# Editing a minibinder against a Pyrobaculum AAA+ ATPase domain-containing protein

Target, an AAA+ ATPase domain-containing protein from Pyrobaculum: MLKIADVARRGMTLIYGPPGSGKTSIAIRLASRVADKILWISTTEGPDLLREAAKRVGADPNQFDFYDFPRAFRQDIAKYILDRIPNYGAAVVDSVTGMTTKQTIDVVTHSALYQIAKEKPIILIAEEDTPSVAYIADHVIHVWYRKNSLGHYIRYIQLEKSRLKPPGPRYIFDIVEGAGIAYLYPIRGREEVRIVEDEKL

Starting binder: MRERERERERERERRERRRKFRKFAKKLIKENAKDPDFYGQSDLSPKMKKKIKKRMLRILMEAEDDLLDEFEEALE

Folding the sequences together gives this model.
Amino acid sequence: MLKIADVARRGMTLIYGPPGSGKTSIAIRLASRVADKILWISTTEGPDLLREAAKRVGADPNQFDFYDFPRAFRQDIAKYILDRIPNYGAAVVDSVTGMTTKQTIDVVTHSALYQIAKEKPIILIAEEDTPSVAYIADHVIHVWYRKNSLGHYIRYIQLEKSRLKPPGPRYIFDIVEGAGIAYLYPIRGREEVRIVEDEKL
Amino acid sequence: MRERERERERERERRERRRKFRKFAKKLIKENAKDPDFYGQSDLSPKMKKKIKKRMLRILMEAEDDLLDEFEEALE
């Protein structure tokens, strides 16, 4: 896990995956290790729930300024961060879901965030694969899950792309109340096999 | 022939393979726990460390098909 956190110290990092995969928890722990003070822009959850999420993963909620940012004003996110980022070591945008390359306002917003990321780390969270953001991001972390035959969820995390190092292996992880996020054997399994099959196309 | 005997043989093989996999998973957790990053944070009590190891073993036993390649390499 710390090796994944190392890439996030510089540039723009996208964390993406389906609902319930643990993206928010991963982002909280990642941000808490890359900066002492974090500006967290939320278009989804309110500050009280995010403070509880930080406590559950063993992060200090006082490291974060959680700001509830209405989605209708998403075009203003980059300006809001730019004006305030001197007081912080990093910023998080939760979430950029639904921002696409087909709307000029979204493209301008992503480009502005990338410019800020040249000087201070920016972490973006998306609910699903957002190819336009993944194309621009310096680092892409995928968080997902599957349901086993007993109905239990198995959660995975992988560094899919980085400008600083090659893609990493899959890790199984678990969120353990009071301990944070426990890791987590690196695995080669089915994900490595799928990469080979794609190359045969 | 003896379809029931073949089924009992296959069941014994599955049990032995699962026992070997559990031993592999325990060894894997022991090796990974030497890395401080395994626990996600420092200053955890021994009780919490034991809870994390127990939880991770359960997860690995439920993720056997993800670990087949590593397991088979360990059998060699």

All structures and outcomes here were computed by structure prediction, and none was measured in an assay.

## The second helix and the connecting loop

Step 1 changed D to K at position 66, in the binder's second helix. D66 had formed salt bridges with target R146 and R170 and a hydrogen bond with target Y156. Introduced into this binder, the edit was a large setback for predicted binding. The variant could not be placed on the target with confidence, probably because a positive charge now faced two arginines. The starting design remained the parent.

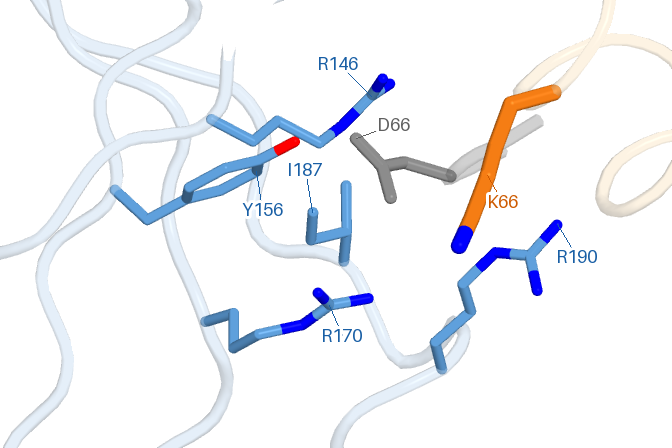
D to K at position 66, overlaid on the parent's pose near target R146, Y156 and R170, with the old side chain gray, the new one orange and target residues blue. These views use one predicted model apiece and draw its polar contacts as dashes; the text counts only contacts that most of the models share.

Step 2 combined D to E at position 37 and S to Y at position 42, both in the loop, with E to Y at position 62, in the second helix. D37 had rested against target L2, S42 had no lasting contact, and E62 had hydrogen bonded to target H152. The call for this trio was that predicted binding went up. E37 also reached target K3, Y62 lay against target H152 and I154 with a backbone hydrogen bond to N148, and Y42 stayed free. The wider contacts may have helped, though no edit could be credited individually. All three entered the parent.

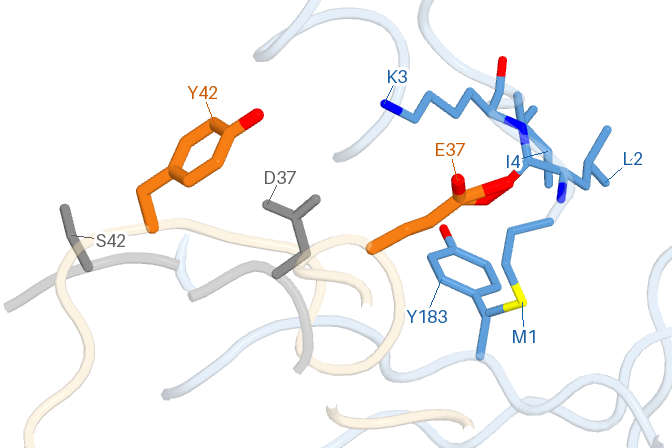
D to E at position 37 and S to Y at position 42, with target L2, K3 and Y183.

Step 3 made R to E at position 19 and F to S at position 24, in the first helix, plus R to K at position 55, in the second. R19 had no steady partner, F24 sat against target V193 and I195, and R55 bridged to target D174 while hydrogen bonding to the I175 backbone. Modelled binding worsened sharply. Neither E19 nor S24 held a contact, and K55 kept the salt bridge but lost the backbone bond. Losing the ring or the arginine's extra hydrogen bonding could each have mattered. The parent stayed.

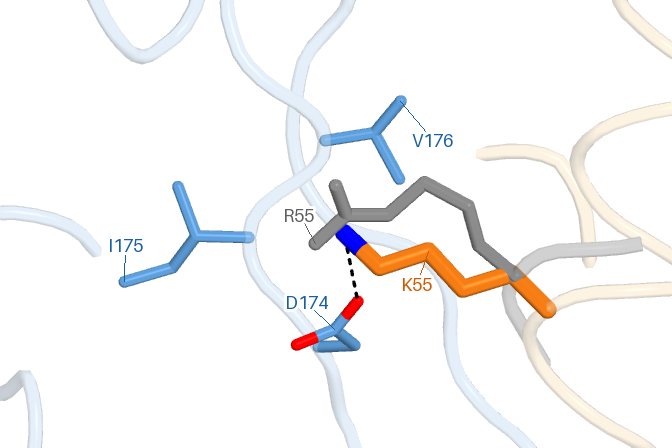
R to K at position 55, with target D174, I175 and V176.

Step 4 tried K to L at position 34, G to M at position 40 and D to Q at position 65. K34 had no regular contact, the loop's G40 grazed target R29, R33, I181 and Y183, and D65 only brushed target R146. In the prediction, the set seemed to hurt binding badly, and it was dropped. M40 met target R29, L34 and Q65 added nothing, and the binder shifted, taking its N32 away from target L184 and Y185. The loop may have lacked room for methionine.

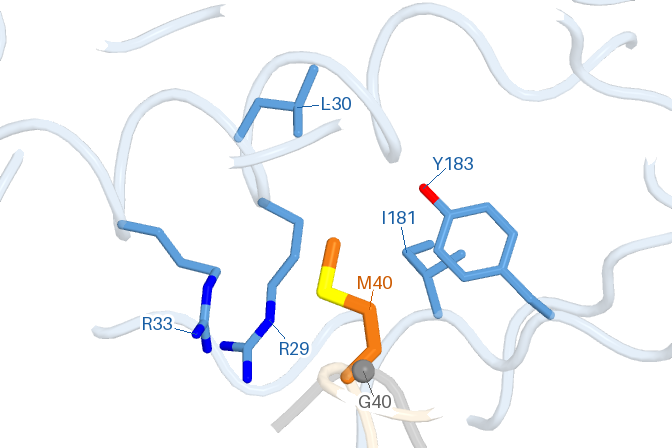
G to M at position 40, with target R29, R33, I181 and Y183.

## The first helix and the middle of the interface

Step 5 changed E to H at position 31 and N to W at position 32. E31 had touched target I187 and the like-charged E192, while N32 lay against target L184 and hydrogen bonded to the Y185 backbone. Compared with the parent, the pair produced looser predicted binding and was set aside. The pose moved, with H31 meeting target V196 and L201. W32 touched target L184 and Y185 without the hydrogen bond, and binder E73 lost its salt bridge to target R188. The bulky ring may have displaced the helices.

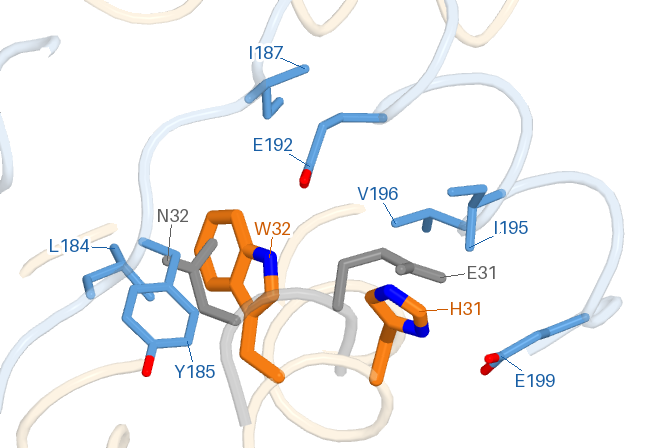
N to W at position 32 and E to H at position 31, with target L184, Y185, E192 and V196.

Step 6 was I to V at position 52, where the second helix leaned on target V176. With this edit, recognition of the target was expected to continue essentially unaltered. V52 still reached target V176, and nearby contacts were both gained and lost. Either branched hydrophobic residue apparently sufficed, and the parent kept I52.

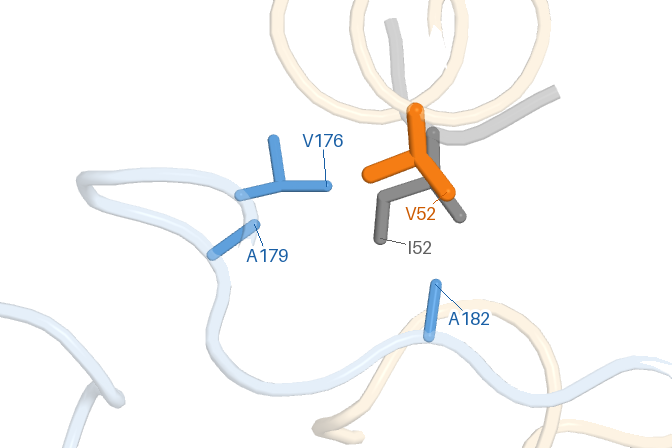
I to V at position 52, with target V176, A179 and A182.

Step 7 changed Y to L at position 39, a loop residue that only skimmed target I181. This was a setback for predicted binding and was not kept. L39 found no steady partner, the pose shifted, and binder E37 and Q41 lost hydrogen bonds to the backbones of target K3 and A179. Its own faint contact hardly explained the loss, so the tyrosine may have been shaping the loop.

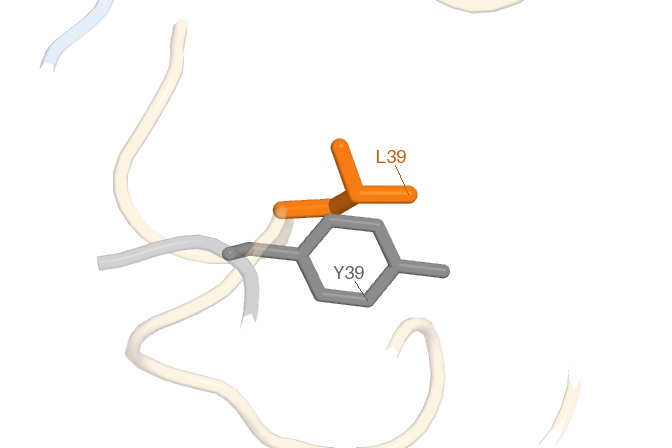
Y to L at position 39, with no target residue close enough to draw.

Step 8 changed K to L at position 20, where the first helix had a salt bridge with target E197. The call here was that computed binding went up. L20 settled against target K200, and new contacts appeared from binder R19 and K27 to target E199 and from binder L75 to target K200. Giving up one ion pair seems to have let the target's C-terminal tail lie more closely along the binder. L20 joined the parent.

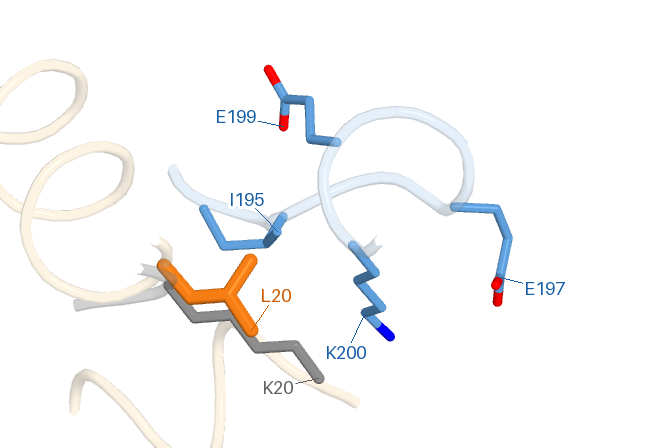
K to L at position 20, with target I195, E197, E199 and K200.

Step 9 made R to K at position 19, I to W at position 29 and L to Y at position 60. R19 had hydrogen bonded to the target's E199 backbone, while L60 touched target L184 and I29 came just within reach of it. Predicted binding worsened greatly, so the parent stood. K19 lost its bond, the aromatics gained no new partners, and binder F24 and K27 let go of target V193. Two larger rings may have crowded the space between the helices.

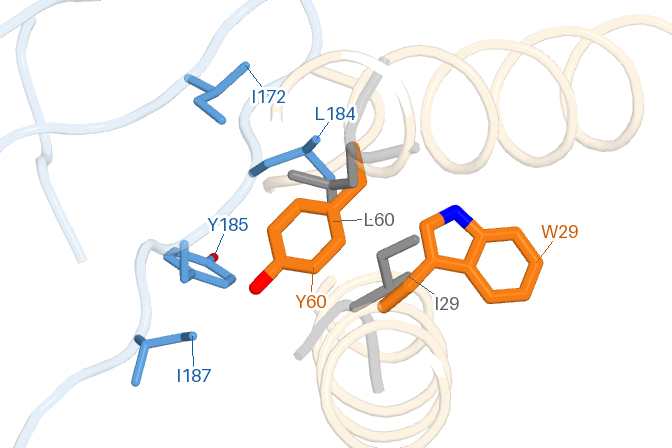
L to Y at position 60 and I to W at position 29, with target I172, L184, Y185 and I187.

Step 10 was N to S at position 32 alone. N32 still lay against target L184 and bonded to the Y185 backbone. The edit seemed to hurt modelled binding severely and was discarded. S32 made only glancing contacts, and binder L28 lost target P186. Serine was probably too short to make the hydrogen bond, which tryptophan had also failed to supply.

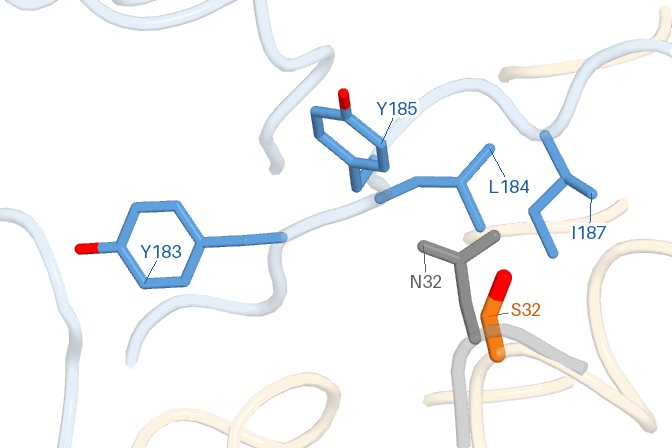
N to S at position 32, with target Y183, L184, Y185 and I187.

## The interface edges and the target's C-terminal stretch

Step 11 paired G to M at position 40 with Y to E at position 62. The G40 backbone had hydrogen bonded to target R33, and Y62 touched target H152 with a backbone bond to N148. Against the parent, the pair gave much looser predicted binding and was not retained. M40 contacted target R29, I181 and Y183, and E62 bonded to target N148 but left H152. Farther off, binder R19 and L20 lost the target's tail. Filling the space beside the loop may have cost contacts elsewhere, though position 62 could share the blame.

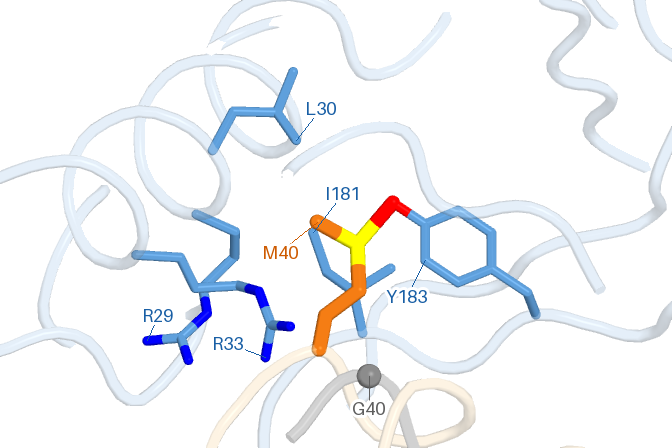
G to M at position 40, with target R29, R33, I181 and Y183.

Step 12 made R to A at position 19, L to A at position 20 and E to R at position 31. The old residues had touched target E199, target K200, and target I187 and E192, respectively. With these edits, recognition was predicted to deteriorate, and the parent was unchanged. None of the new residues held a contact, even though R31 might have paired with target E192. Binder K27 also lost target V193, I195 and E199, suggesting a weaker hold on the tail.

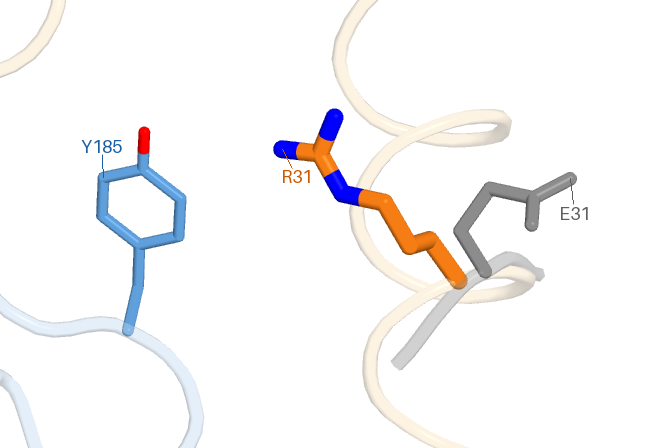
E to R at position 31 near target Y185, with the old binder overlaid on the new pose.

Step 13 changed L to A at position 28 and E to Q at position 73. L28 had nestled against target L184, P186 and I187, and E73 had a salt bridge to target R188 and a bond to the G189 backbone. The pair was a major setback for computed binding and went no further. A28 merely grazed target V193, and Q73 had no stable partner. Removing a hydrophobic anchor and an ion pair together probably loosened both helices.

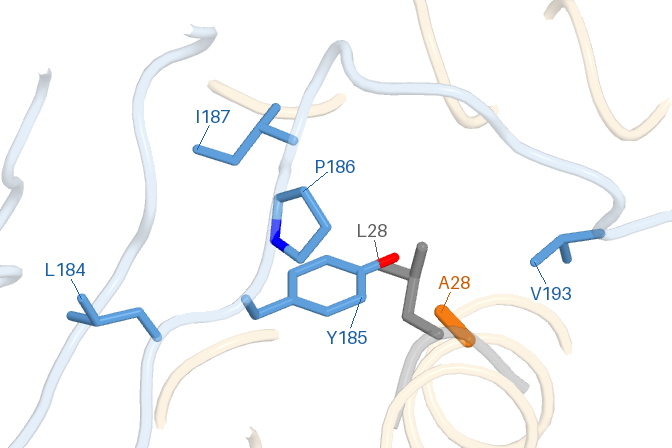
L to A at position 28, with target L184, P186, I187 and V193.

## The target's strands and the flanking patches

Step 14 combined Y to L at position 39 with A to Q at position 63. Y39 skimmed target I181, and A63 sat against target I154. The call was a steep fall in predicted binding, and the parent stayed. No reliable binding arrangement emerged. Since the position 39 edit alone had done less damage, glutamine was probably too large or polar for the spot against target I154.

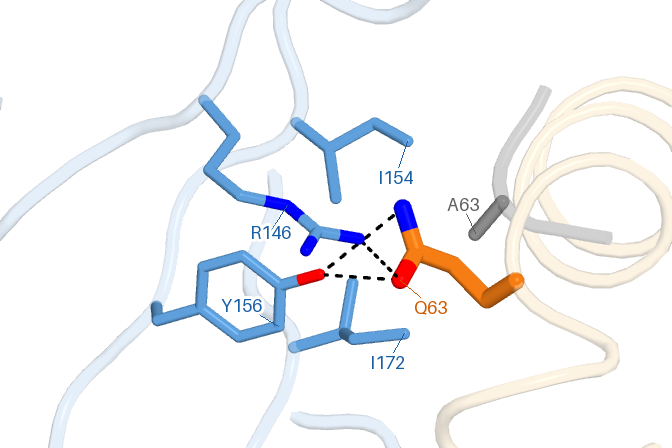
A to Q at position 63, with target R146, I154, Y156 and I172.

Step 15 changed F to W at position 24 and Y to D at position 62. F24 had covered target V193 and I195, and Y62 met target H152 and N148. Modelled binding improved, and both edits entered the parent. W24 kept the hydrophobic contacts and added a hydrogen bond to the target's V193 backbone. D62 kept the bond to target N148, hydrogen bonded to H152 and touched I154. Either new hydrogen bond could have contributed.

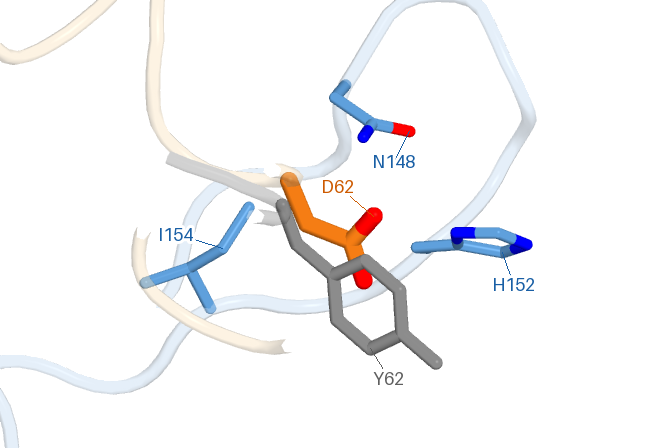
Y to D at position 62, with target N148, H152 and I154.

Step 16 was R to Q at position 55, which had a salt bridge to target D174 and a bond to the I175 backbone. This seemed to hurt predicted binding heavily and was not kept. Q55 hydrogen bonded to both partners but could not form an ion pair, and several first-helix bonds to the target's tail disappeared. The charge appeared to matter, and arginine alone had supplied both the salt bridge and the backbone bond.

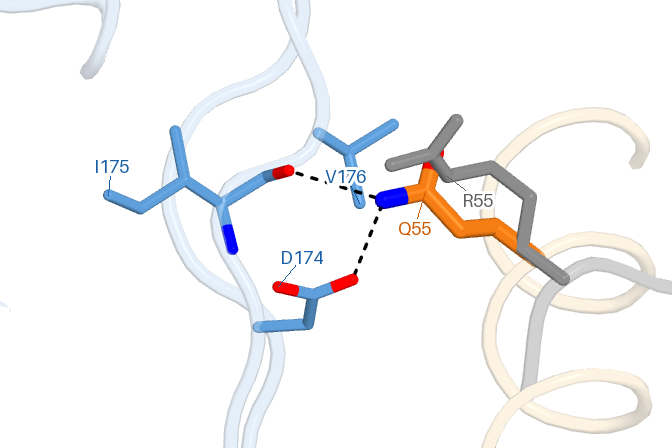
R to Q at position 55, with target D174, I175 and V176.

Step 17 made L to A at position 20 and G to F at position 40. L20 was by then only brushing target I195, E199 and K200, and G40 lightly met target R29 and I181. Compared with the parent, predicted binding was far looser, and the pair was dropped. A20 had no steady contact. F40 pressed against target R29, R33, I181 and Y183, but binder W24 lost target V193. As with methionine, bulk here may have come at the first helix's expense, although position 40 was never edited alone.

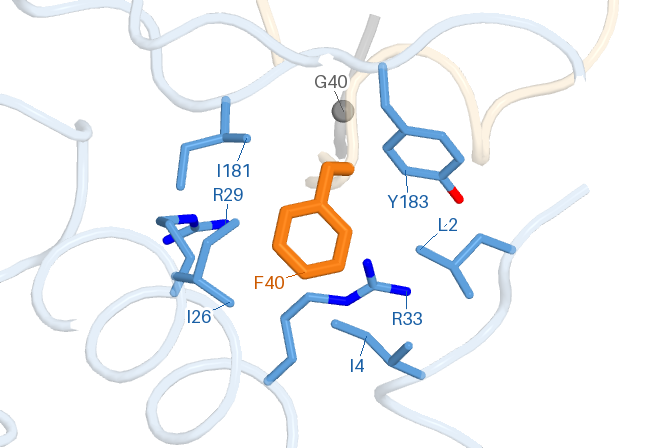
G to F at position 40, with target R29, R33, I181 and Y183.

## The whole interface

The best design came from step 15 and carried L20, W24, E37, Y42 and D62. It had a confidently modelled interface and was predicted to bind far better than the start.

Final binder: MRERERERERERERRERRRLFRKWAKKLIKENAKDPEFYGQYDLSPKMKKKIKKRMLRILMDAEDDLLDEFEEALE

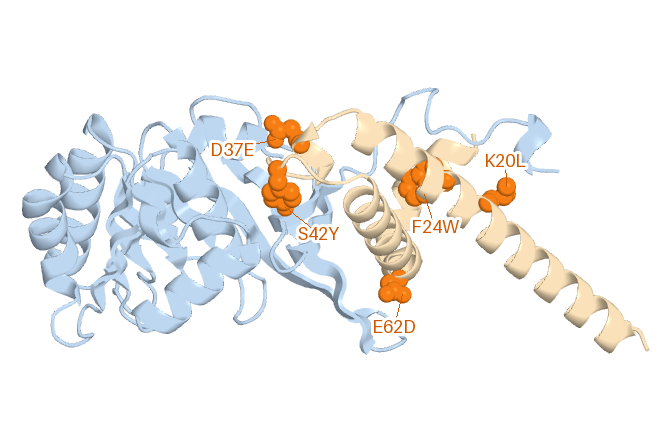
The final complex, with the target pale blue, the binder pale orange and side chains that differ from the start as orange spheres.

The predictions favored a binder with D66 facing target R146 and R170, R55 facing target D174, and N32 bonding to the target's Y185 backbone. Single edits at each were very costly. Y39 also mattered despite little direct contact, leucine beat lysine at position 20, and position 52 accepted isoleucine or valine.

With less certainty, because these edits came in groups, they favored an aromatic residue at position 24 over target V193 and I195, leucine at 28 against target P186 and I187, a small residue at 63 against target I154, aspartate at 62 beside target H152, and glutamate at 73 near target R188.

They disfavored reversing or removing the paired charges, shortening side chains that held the target's C-terminal stretch, and adding bulk at binder positions 29, 32, 40, 60 or 63. Extra contacts at one position did not improve predicted binding when the hold elsewhere slipped.